# A nanobody against an Oceanispirochaeta RNA-binding protein

A phenylalanine at the end of a helix marks this site on an RNA-binding protein from Oceanispirochaeta. The same helix presents a glutamine and several acidic residues, and a second helix and a largely hydrophobic strand complete the surface.

Target sequence: MMNMSLLWKGVCSMSETTVQDVYLGNLSYDISDEDLYEILEQFGPVTDVNHIQKKGIAYVKFAQEEDAEMAIKSLEGVPFLGRKLIMDWAKPKKMSTRK

Starting nanobody: QVQLVESGGGLVQPGGSLRLSCAASGSSIENKPMGWYRQAPGKQRELVAHIIHKYLALYADSVKGRFTISRDNAKNTVYLQMNSLKPEDTAVYYCNEVERGYGGYRRGEARAGDSWGQGTQVTVSS

Structure prediction before any mutation:
């Protein structure tokens, strides 16, 4: 007695839309996208870096949530070119830009 | 094949300072994730400082704010400046390449596995 709708519901509820970006702040303005990739990929595959260099912030996607957790734990508050790195889970993007 | 020679250890009083050197030969250590490890008698070797990137180093909680790792690529040498030394810092100190791409720096895993130098003894005694 296998219900195909239950199998589909189970698969669909493991959403690909719940992977949060990782926020990086207080970055030195001298940091390049290449620097960010080199640092972050030490923790695992990085699928995207959105670096807003003039604001000293970046939003980063890891392929695996566990790697992102490790990066946040390891890098939060670490001195980086004389500034303490801010690193945490990013807020949901769709609520912040009502235009 | 890289050879690593540690030096600069010694006997110091609590609160003292030492600077360790790790001279590499046979291969360049430029852009490699180099680290300092220590091993106290009867304990496992642990990673205490790690250059993860040209501008960024990570430290074990027990040494944060007291130890500073640095690199001089022209001399093919890595340094560990140790300040405010405590008796619990007593150990043999080794340098090695740190395993990349995994939480190896937290686990103290070196890339070469069992390829270690002689180390340099640091003794902090009142």
């Amino acid at each position: 007695m296998m219900n195909m709708s239950l199998l589909w519901k189970g698969v669909c509820s493991m959403s690909e839309t719940t992977v949060q970006d990782v926020y990086l702040g207080n970055l030195s303005y001298d940091i390049s996208d290449e620097d960010l990739y080199e640092i972050l990929e030490q923790f695992g595959p990085v699928t995207d870096v959105n670096h807003i260099q003039k604001k000293g912030i970046a939003y980063v996607k890891f392929a695996q949530e566990e790697d992102a957790e490790m990066a946040i734990k390891s890098l939060e508050g670490v001195p980086f070119l004389g500034r303490k790195l801010i690193m945490d889970w990013a807020k949901p993007k769709k609520m912040s830009t009502r235009k | 094949q890289v050879q690593l020679v540690e030096s600069g250890g010694g006997l110091v009083q609590p609160g003292g300072s030492l600077r360790l050197s790790c001279a590499a030969s046979g291969s360049s250590i430029e852009n490699k994730p180099m680290g300092w490890y220590r091993q106290a008698p009867g304990k496992q070797r642990e990673l205490v400082a790690h250059i993860i990137h040209k501008y960024l180093a990570l430290y074990a909680d027990s040494v944060k704010g007291r130890f500073t790792i640095s690199r001089d690529n022209a001399k093919n040498t890595v340094y560990l400046q140790m300040n405010s030394l405590k008796p619990e810092d007593t150990a043999v100190y080794y340098c090695n390449e740190v395993e990349r791409g995994y939480g190896g720096y937290r686990r103290g895993e070196a890339r070469a596995g069992d390829s270690w130098g002689q180390g340099t003894q640091v003794t902090v005694s009142s």

Every structure and every change in binding described here is predicted, and none is measured. Numbering runs sequentially along each chain rather than following an antibody scheme. Each mutant is made from, and compared with, the best design so far, called the parent.

At the start, the binder's CDR2 loop sets His53 against target Asp35, Glu38 and Ile39. Its neighbours Tyr55, Leu56 and Leu58 cover a hydrophobic patch made of target Ile39, Leu75, Val78, Phe80 and Leu81. From CDR3, Tyr105 and Arg106 reach target Phe43, Met70 and Ser74.

## CDR3 at the second helix, CDR2 at the patch

Carrying Arg106 to Lys in CDR3, the binder is predicted to bind about as well as the parent. The arginine rests on target Met70, whereas the lysine forms salt bridges with target Glu66 and Asp67. Surface charges are already well solvated, so pairing them may only repay the lost packing. The parent stays.

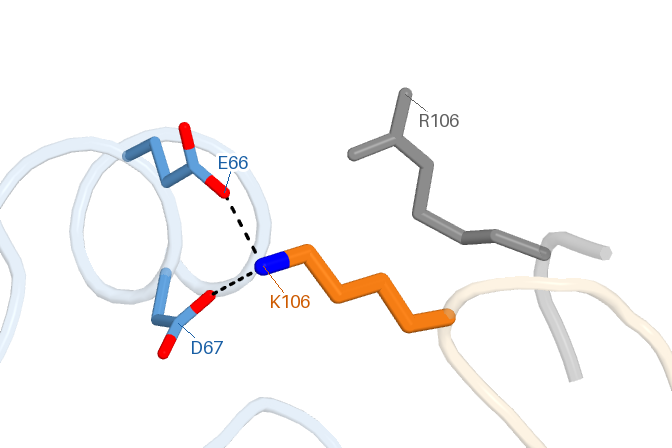
Arg106 to Lys beside target Glu66 and Asp67, with the old binder laid onto the new pose, the old side chain gray, the new one orange and target residues blue. Dashes in these pictures mark polar contacts in a single prediction; the text goes by what most predictions agree on, which may be fewer bonds.

Following Ile52 to Tyr, Tyr55 to Arg and Leu58 to Phe, all in CDR2, the complex shows impaired predicted binding. In the parent, Ile52 grazes target Ile39, Gln42 and Phe43, Tyr55 lies on target Phe80 and Leu81, and Leu58 meets target Leu75 and Val78. The mutant cannot be placed reliably and is dropped. The new rings may crowd the interface, but no single change can be blamed.

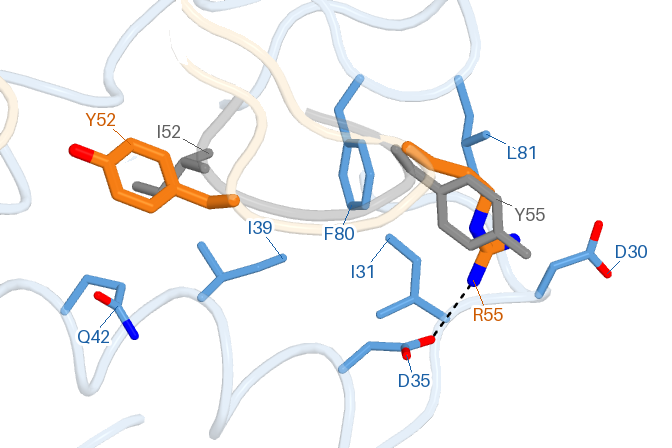
Tyr55 to Arg and Ile52 to Tyr, with target Asp30, Ile31, Asp35, Ile39, Gln42, Phe80 and Leu81.

The expected effect on affinity of His53 to Asn in CDR2 is detrimental. The histidine hydrogen-bonds to target Asp35 and Glu38 and leans on target Asp35 and Ile39. Asparagine can also donate hydrogen bonds, but probably lacks the reach and flat surface of the ring. The mutant's position on the target is uncertain, and His53 stays.

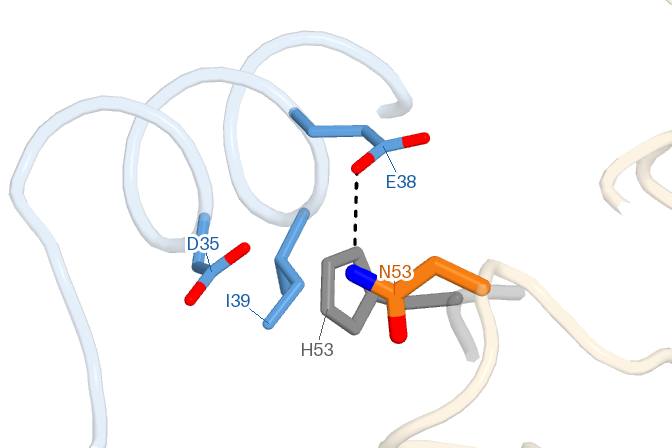
His53 to Asn, with target Asp35, Glu38 and Ile39.

The next mutant combines Leu56 to Asn in CDR2 with Tyr102 to Phe and Tyr105 to Leu in CDR3. It is predicted to bind far more weakly than the parent and is discarded. Leu56 normally nestles among target Ile39, Leu75, Val78 and Phe80, while Tyr102 brushes target Gln42 and Tyr105 engages target Phe43 and Ser74. No dependable pose emerges. A polar amide in the hydrophobic patch is a plausible cost, though the other changes may contribute.

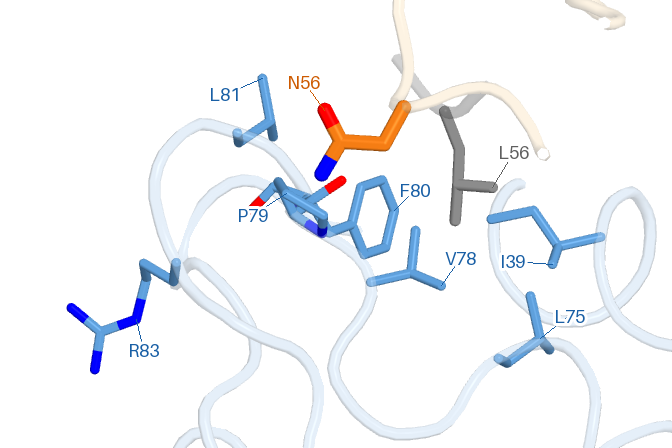
Leu56 to Asn, laid onto the parent's pose, with target Ile39, Leu75, Val78, Pro79, Phe80, Leu81 and Arg83.

Carrying Tyr105 to Phe alone, the binder is predicted to bind better, and it becomes the parent. The tyrosine lies against target Phe43 and Ser74 and hydrogen-bonds to the serine, yet the phenylalanine keeps no lasting contact. Instead, binder Gly103 gains a backbone-to-backbone hydrogen bond with target Gln42. Removing the hydroxyl may free CDR3 to settle against the first helix.

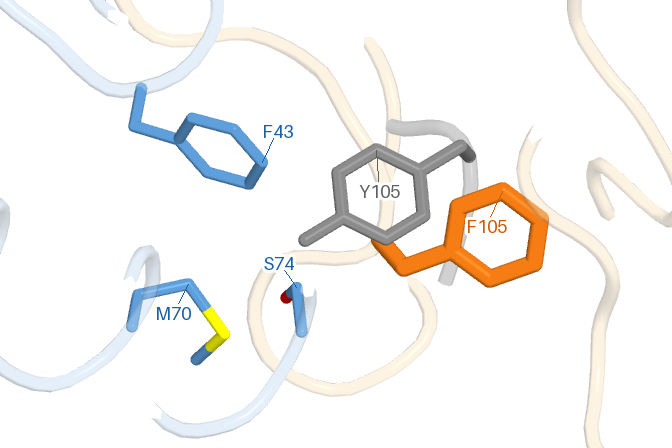
Tyr105 to Phe, with target Phe43, Met70 and Ser74.

## Around target Gln42 and the neighbouring patch

Following Pro33 to Gln in CDR1, Tyr55 to Ile in CDR2 and Val98 to His in CDR3, modelled binding is greatly impaired, so the parent stands. Pro33 ordinarily sits against target Gln42 and Tyr55 against target Phe80 and Leu81, while Val98 has no regular partner on the target. Lost packing or altered loop shape could be responsible, but without a trustworthy pose the cause remains open.

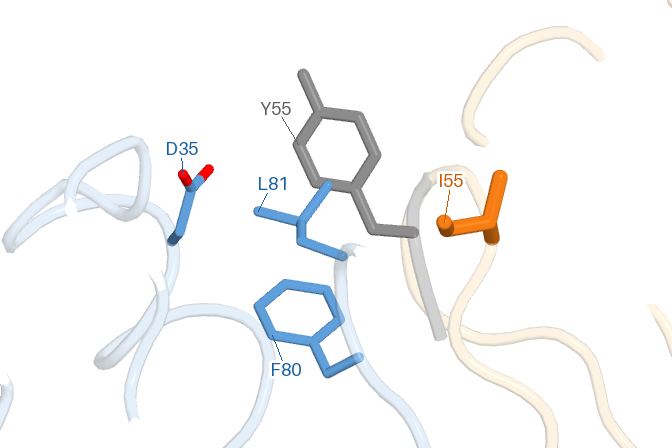
Tyr55 to Ile, with target Asp35, Phe80 and Leu81.

For Leu56 to Tyr in CDR2 with Gly101 to Glu in CDR3, the predicted effect on affinity is strongly detrimental. In the parent, Leu56 occupies the hydrophobic patch and Gly101 skims the target from Glu41 to Gly44. Both changes add bulk, and the glutamate would bring negative charge near target Glu41. Either could explain why the mutant finds no convincing placement, and neither is kept.

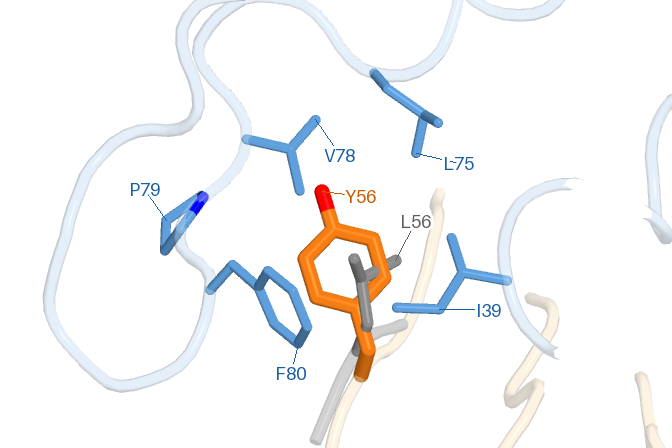
Leu56 to Tyr, laid onto the parent's pose, with target Ile39, Leu75, Val78, Pro79 and Phe80.

Consider Arg100 to Lys with Gly103 to Ala, both in CDR3. This mutant is expected to bind more strongly and replaces the parent. Where the arginine only brushes target Glu41 and Gln42, the lysine lies firmly against Glu41. Ala103 retains the backbone hydrogen bond and adds packing against target Gln42 and Phe43. Its methyl group may fill a small gap and steady the loop, although the two changes are not tested separately.

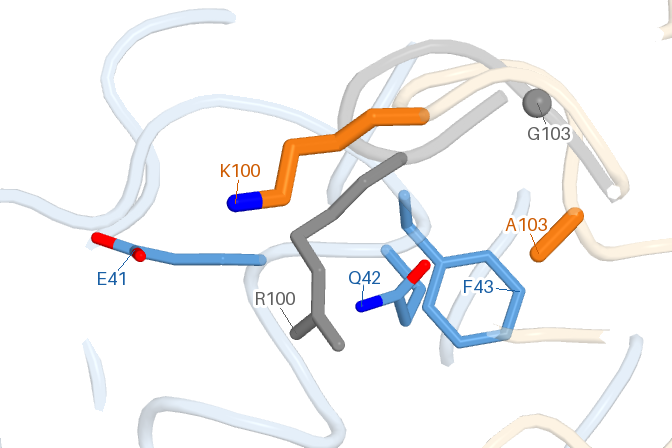
Gly103 to Ala and Arg100 to Lys, with the old binder laid onto the new pose beside target Glu41, Gln42 and Phe43.

Carrying Gly101 to Trp, the binder is computed to bind worse than the parent. By now the glycine shares a backbone hydrogen bond with target Gln42, which the tryptophan merely grazes. Binder Pro33 also loses its contact with that glutamine, and binder Arg106 its hydrogen bond to the backbone of target Phe43. The large side chain seems to lift the loop off the helix, and glycine is retained.

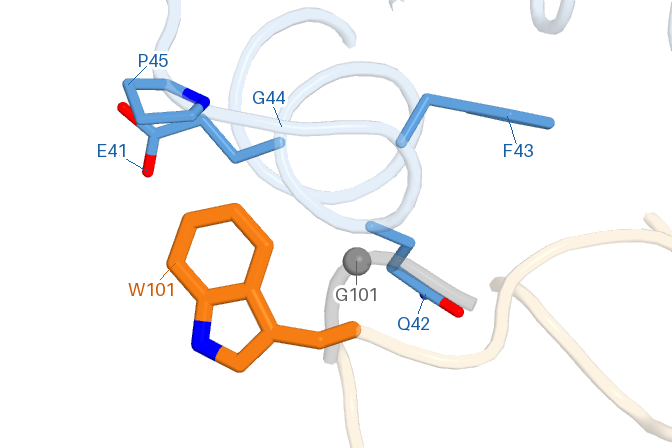
Gly101 to Trp, with target Glu41, Gln42, Phe43, Gly44 and Pro45.

Following Lys54 to Arg and Leu58 to Phe in CDR2, plus Ala103 to Val in CDR3, the complex shows severely impaired predicted binding. The parent's Lys54 hardly reaches target Asp35, but Leu58 fits against target Phe43, Ser74, Leu75 and Val78, and Ala103 also meets target Phe43. Enlarging both residues beside that ring may overfill the space. The mutant's pose is too uncertain to confirm this, and the parent stays.

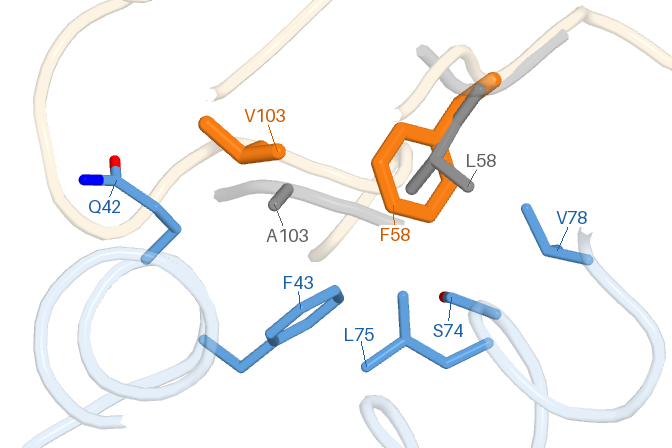
Leu58 to Phe and Ala103 to Val, with target Gln42, Phe43, Ser74, Leu75 and Val78.

## The acidic edges and the CDR3 loop

The predicted effect of Tyr55 to Arg and Ala57 to Ser in CDR2, with Ala110 to Pro in CDR3, is beneficial, and all three carry forward. Arg55 gives up target Phe80, keeps target Leu81 and forms a salt bridge with target Asp35, while binder Leu56 loses its packing against target Leu75 and Val78. Position 57 still only skims target Val78, and position 110 has no stable target contact. The salt bridge or a stiffer CDR3 could supply the gain. Arg55 also appeared in an earlier, poorer mutant, so a group's result need not apply to each member.

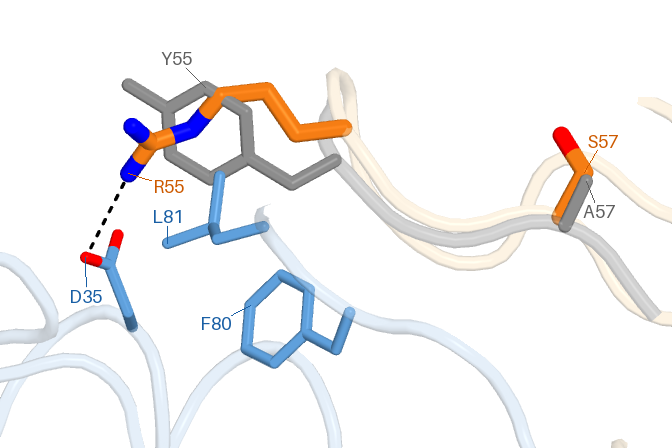
Tyr55 to Arg and Ala57 to Ser, with target Asp35, Phe80 and Leu81.

Now take Gly101 to Gln with Arg106 to Lys. This binder is predicted to bind far more weakly and is set aside. The backbone hydrogen bonds from binder positions 101 and 102 to target Gln42 vanish, as does the packing of Pro33 on target Gln42 and of Lys100 on target Glu41. Lys106 keeps none of the arginine's contacts with target Phe43, Asp67 and Met70, although binder His53 gains packing against target Asp35. Since Lys106 was neutral in an earlier parent, suspicion leans toward Gln101, with the caution that the arginine has more to lose here.

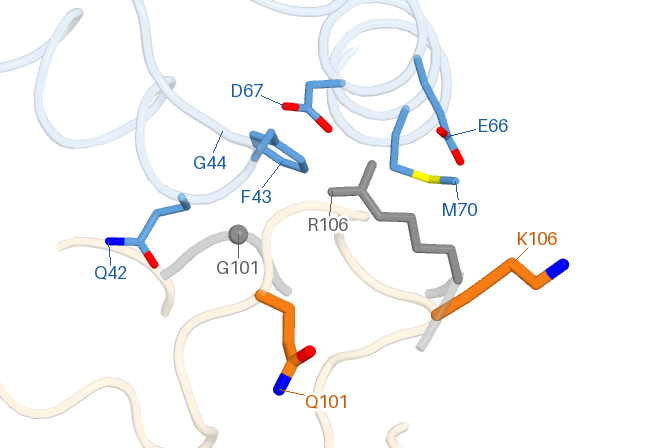
Gly101 to Gln and Arg106 to Lys, with target Gln42, Phe43, Gly44, Glu66, Asp67 and Met70.

Carrying Gly108 to Pro in CDR3, the binder is modelled as binding better and becomes the parent. Neither residue holds a lasting contact with the target, but binder Arg107 takes over from Arg106 against target Met70. Proline restricts the backbone, so the benefit plausibly comes from holding the loop in a useful shape.

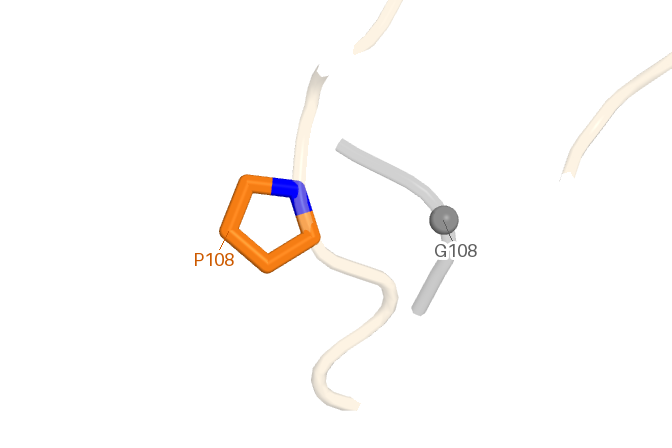
Gly108 to Pro, with the old binder laid onto the new pose and no target residue near enough to draw.

## Side chains facing the helices and the strand

Following Leu58 to Val in CDR2, computed binding is greatly impaired. Leucine presses against target Leu75 and Val78, whereas valine, a carbon shorter, only grazes them and target Ser74. Binder Arg55 loses its salt bridge to target Asp35, and Arg106 replaces Arg107 at target Met70. Leucine's reach appears to help seat the whole binder, and it stays.

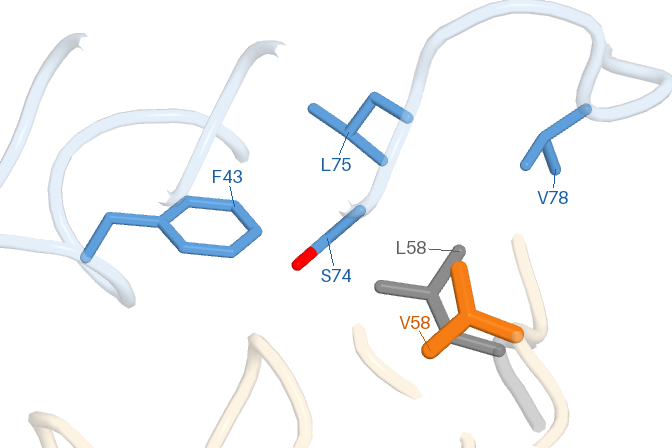
Leu58 to Val, with target Phe43, Ser74, Leu75 and Val78.

The expected effect on affinity of Pro33 to Leu in CDR1 is detrimental, so proline remains. Both residues lie against target Gln42, and the difference appears in CDR3. There Arg107 loses its hydrogen bond to the backbone of target Phe43 and yields target Met70 to binder Arg106. The larger side chain may shift the binder enough to disturb another loop.

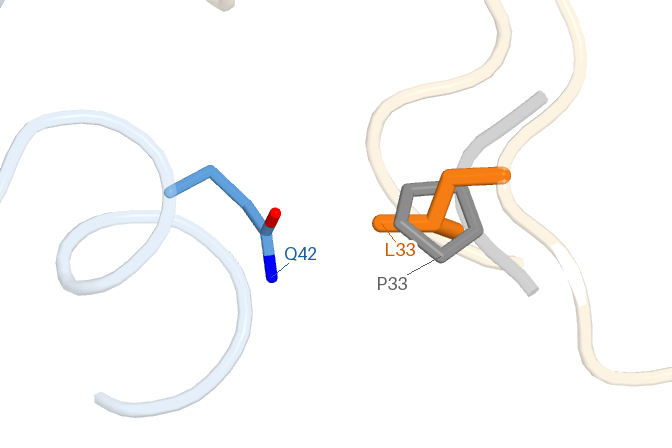
Pro33 to Leu, with target Gln42.

Another mutant pairs Arg55 to Leu in CDR2 with Arg106 to Glu in CDR3. It is predicted to bind more strongly and becomes the parent. Leu55 trades the salt bridge for packing against target Asp35 and Phe80 as well as Leu81, which suits the edge of a hydrophobic patch. Glu106 pairs with target Lys73, where the arginine had no steady partner. The gain comes even though binder His53 loses its hydrogen bond to target Asp35 and binder Arg107 its salt bridge to target Asp67. This mutant cannot show which change deserves the credit.

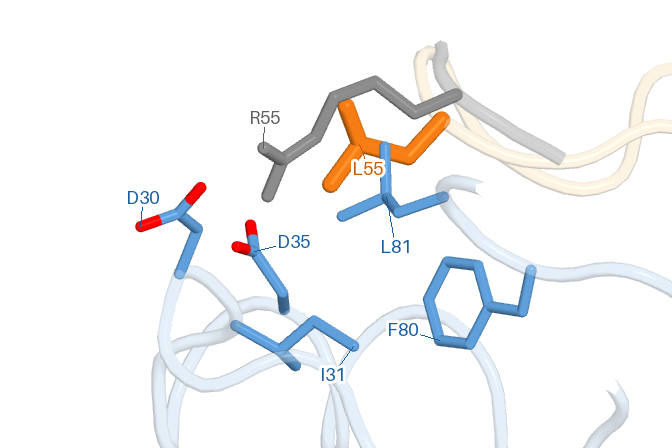
Arg55 to Leu, with target Asp30, Ile31, Asp35, Phe80 and Leu81.

Carrying Glu106 to Gly, the binder is expected to bind much like the parent, which is kept. The salt bridge to target Lys73 disappears, while binder Arg107 regains its own with target Asp67. Either one offsets the other or neither matters much. The preceding gain therefore probably owes more to Leu55, or to removing Arg106, than to glutamate itself.

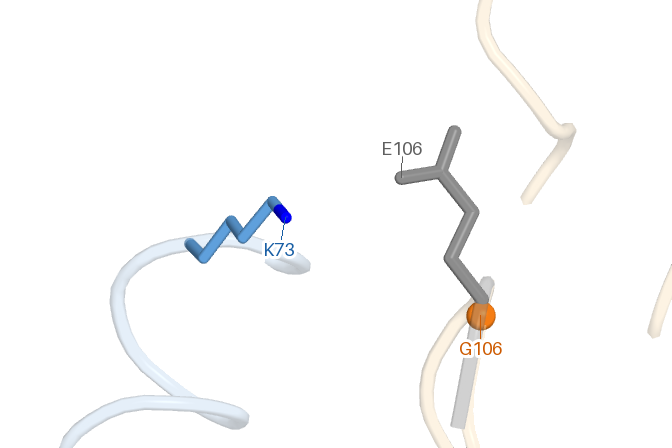
Glu106 to Gly, with target Lys73.

Following Gly101 to Glu on its own, the complex shows greatly impaired predicted binding, and the change is rejected. Binder positions 101 and 102 lose their backbone hydrogen bonds to target Gln42, Pro33 no longer rests on that glutamine, and Lys100 loses its salt bridge to target Glu41. Charge repulsion may contribute, but uncharged tryptophan and glutamine accompany similar losses. The likelier common cause is that this close approach leaves little room for a side chain.

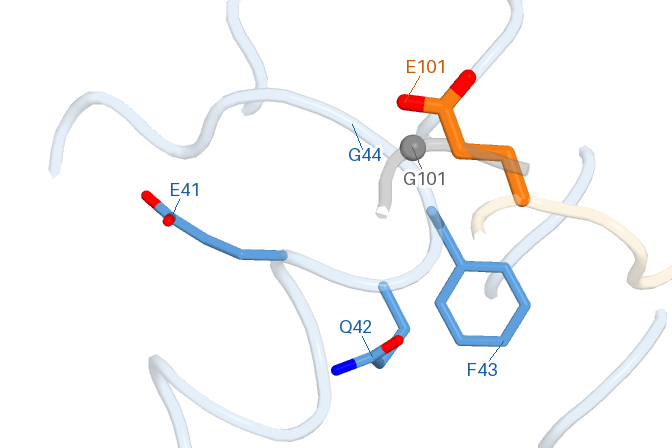
Gly101 to Glu, with target Glu41, Gln42, Phe43 and Gly44.

## The whole interface

The best design overall carries Tyr55 to Leu, Ala57 to Ser, Arg100 to Lys, Gly103 to Ala, Tyr105 to Phe, Arg106 to Glu, Gly108 to Pro and Ala110 to Pro. It is predicted to bind far better than the starting nanobody, and its interface is modelled with confidence.

Final sequence: QVQLVESGGGLVQPGGSLRLSCAASGSSIENKPMGWYRQAPGKQRELVAHIIHKLLSLYADSVKGRFTISRDNAKNTVYLQMNSLKPEDTAVYYCNEVEKGYAGFERPEPRAGDSWGQGTQVTVSS

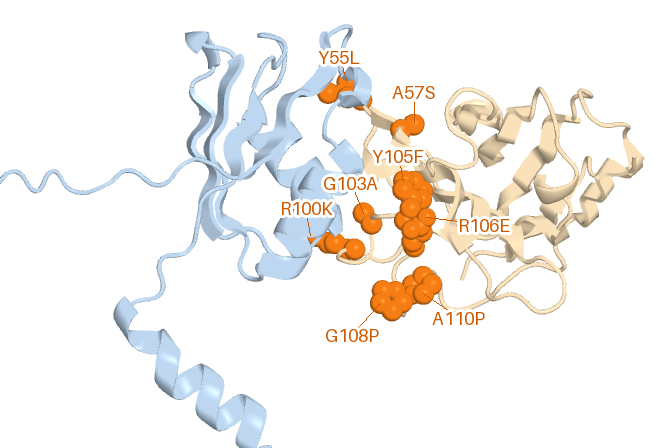
The final complex, with the target pale blue, the binder pale orange and side chains that differ from the start as orange spheres.

The predictions favor a binder that lays its CDR3 backbone, at positions 101 to 103, against target Gln42. That arrangement goes with glycine at 101, a small alanine at 103, Pro33 alongside and Lys100 paired with target Glu41. Farther along the loop, they prefer phenylalanine to tyrosine at 105 and proline to glycine at 108, apparently for loop shape, with Arg107 reaching target Met70 and the backbone of target Phe43. Binder position 106 accepts varied side chains, and a salt bridge there brings no clear gain by itself.

In CDR2, the predictions favor histidine at 53 facing the acidic helix, and leucines at 55, 56 and 58 across the hydrophobic patch. They argue against a long or bulky side chain at 101, asparagine at 53, valine at 58 and leucine at 33. With less certainty, because these changes come only in groups, they also disfavor aromatic rings at 52, 56 and 58, a polar residue at 56 and valine at 103.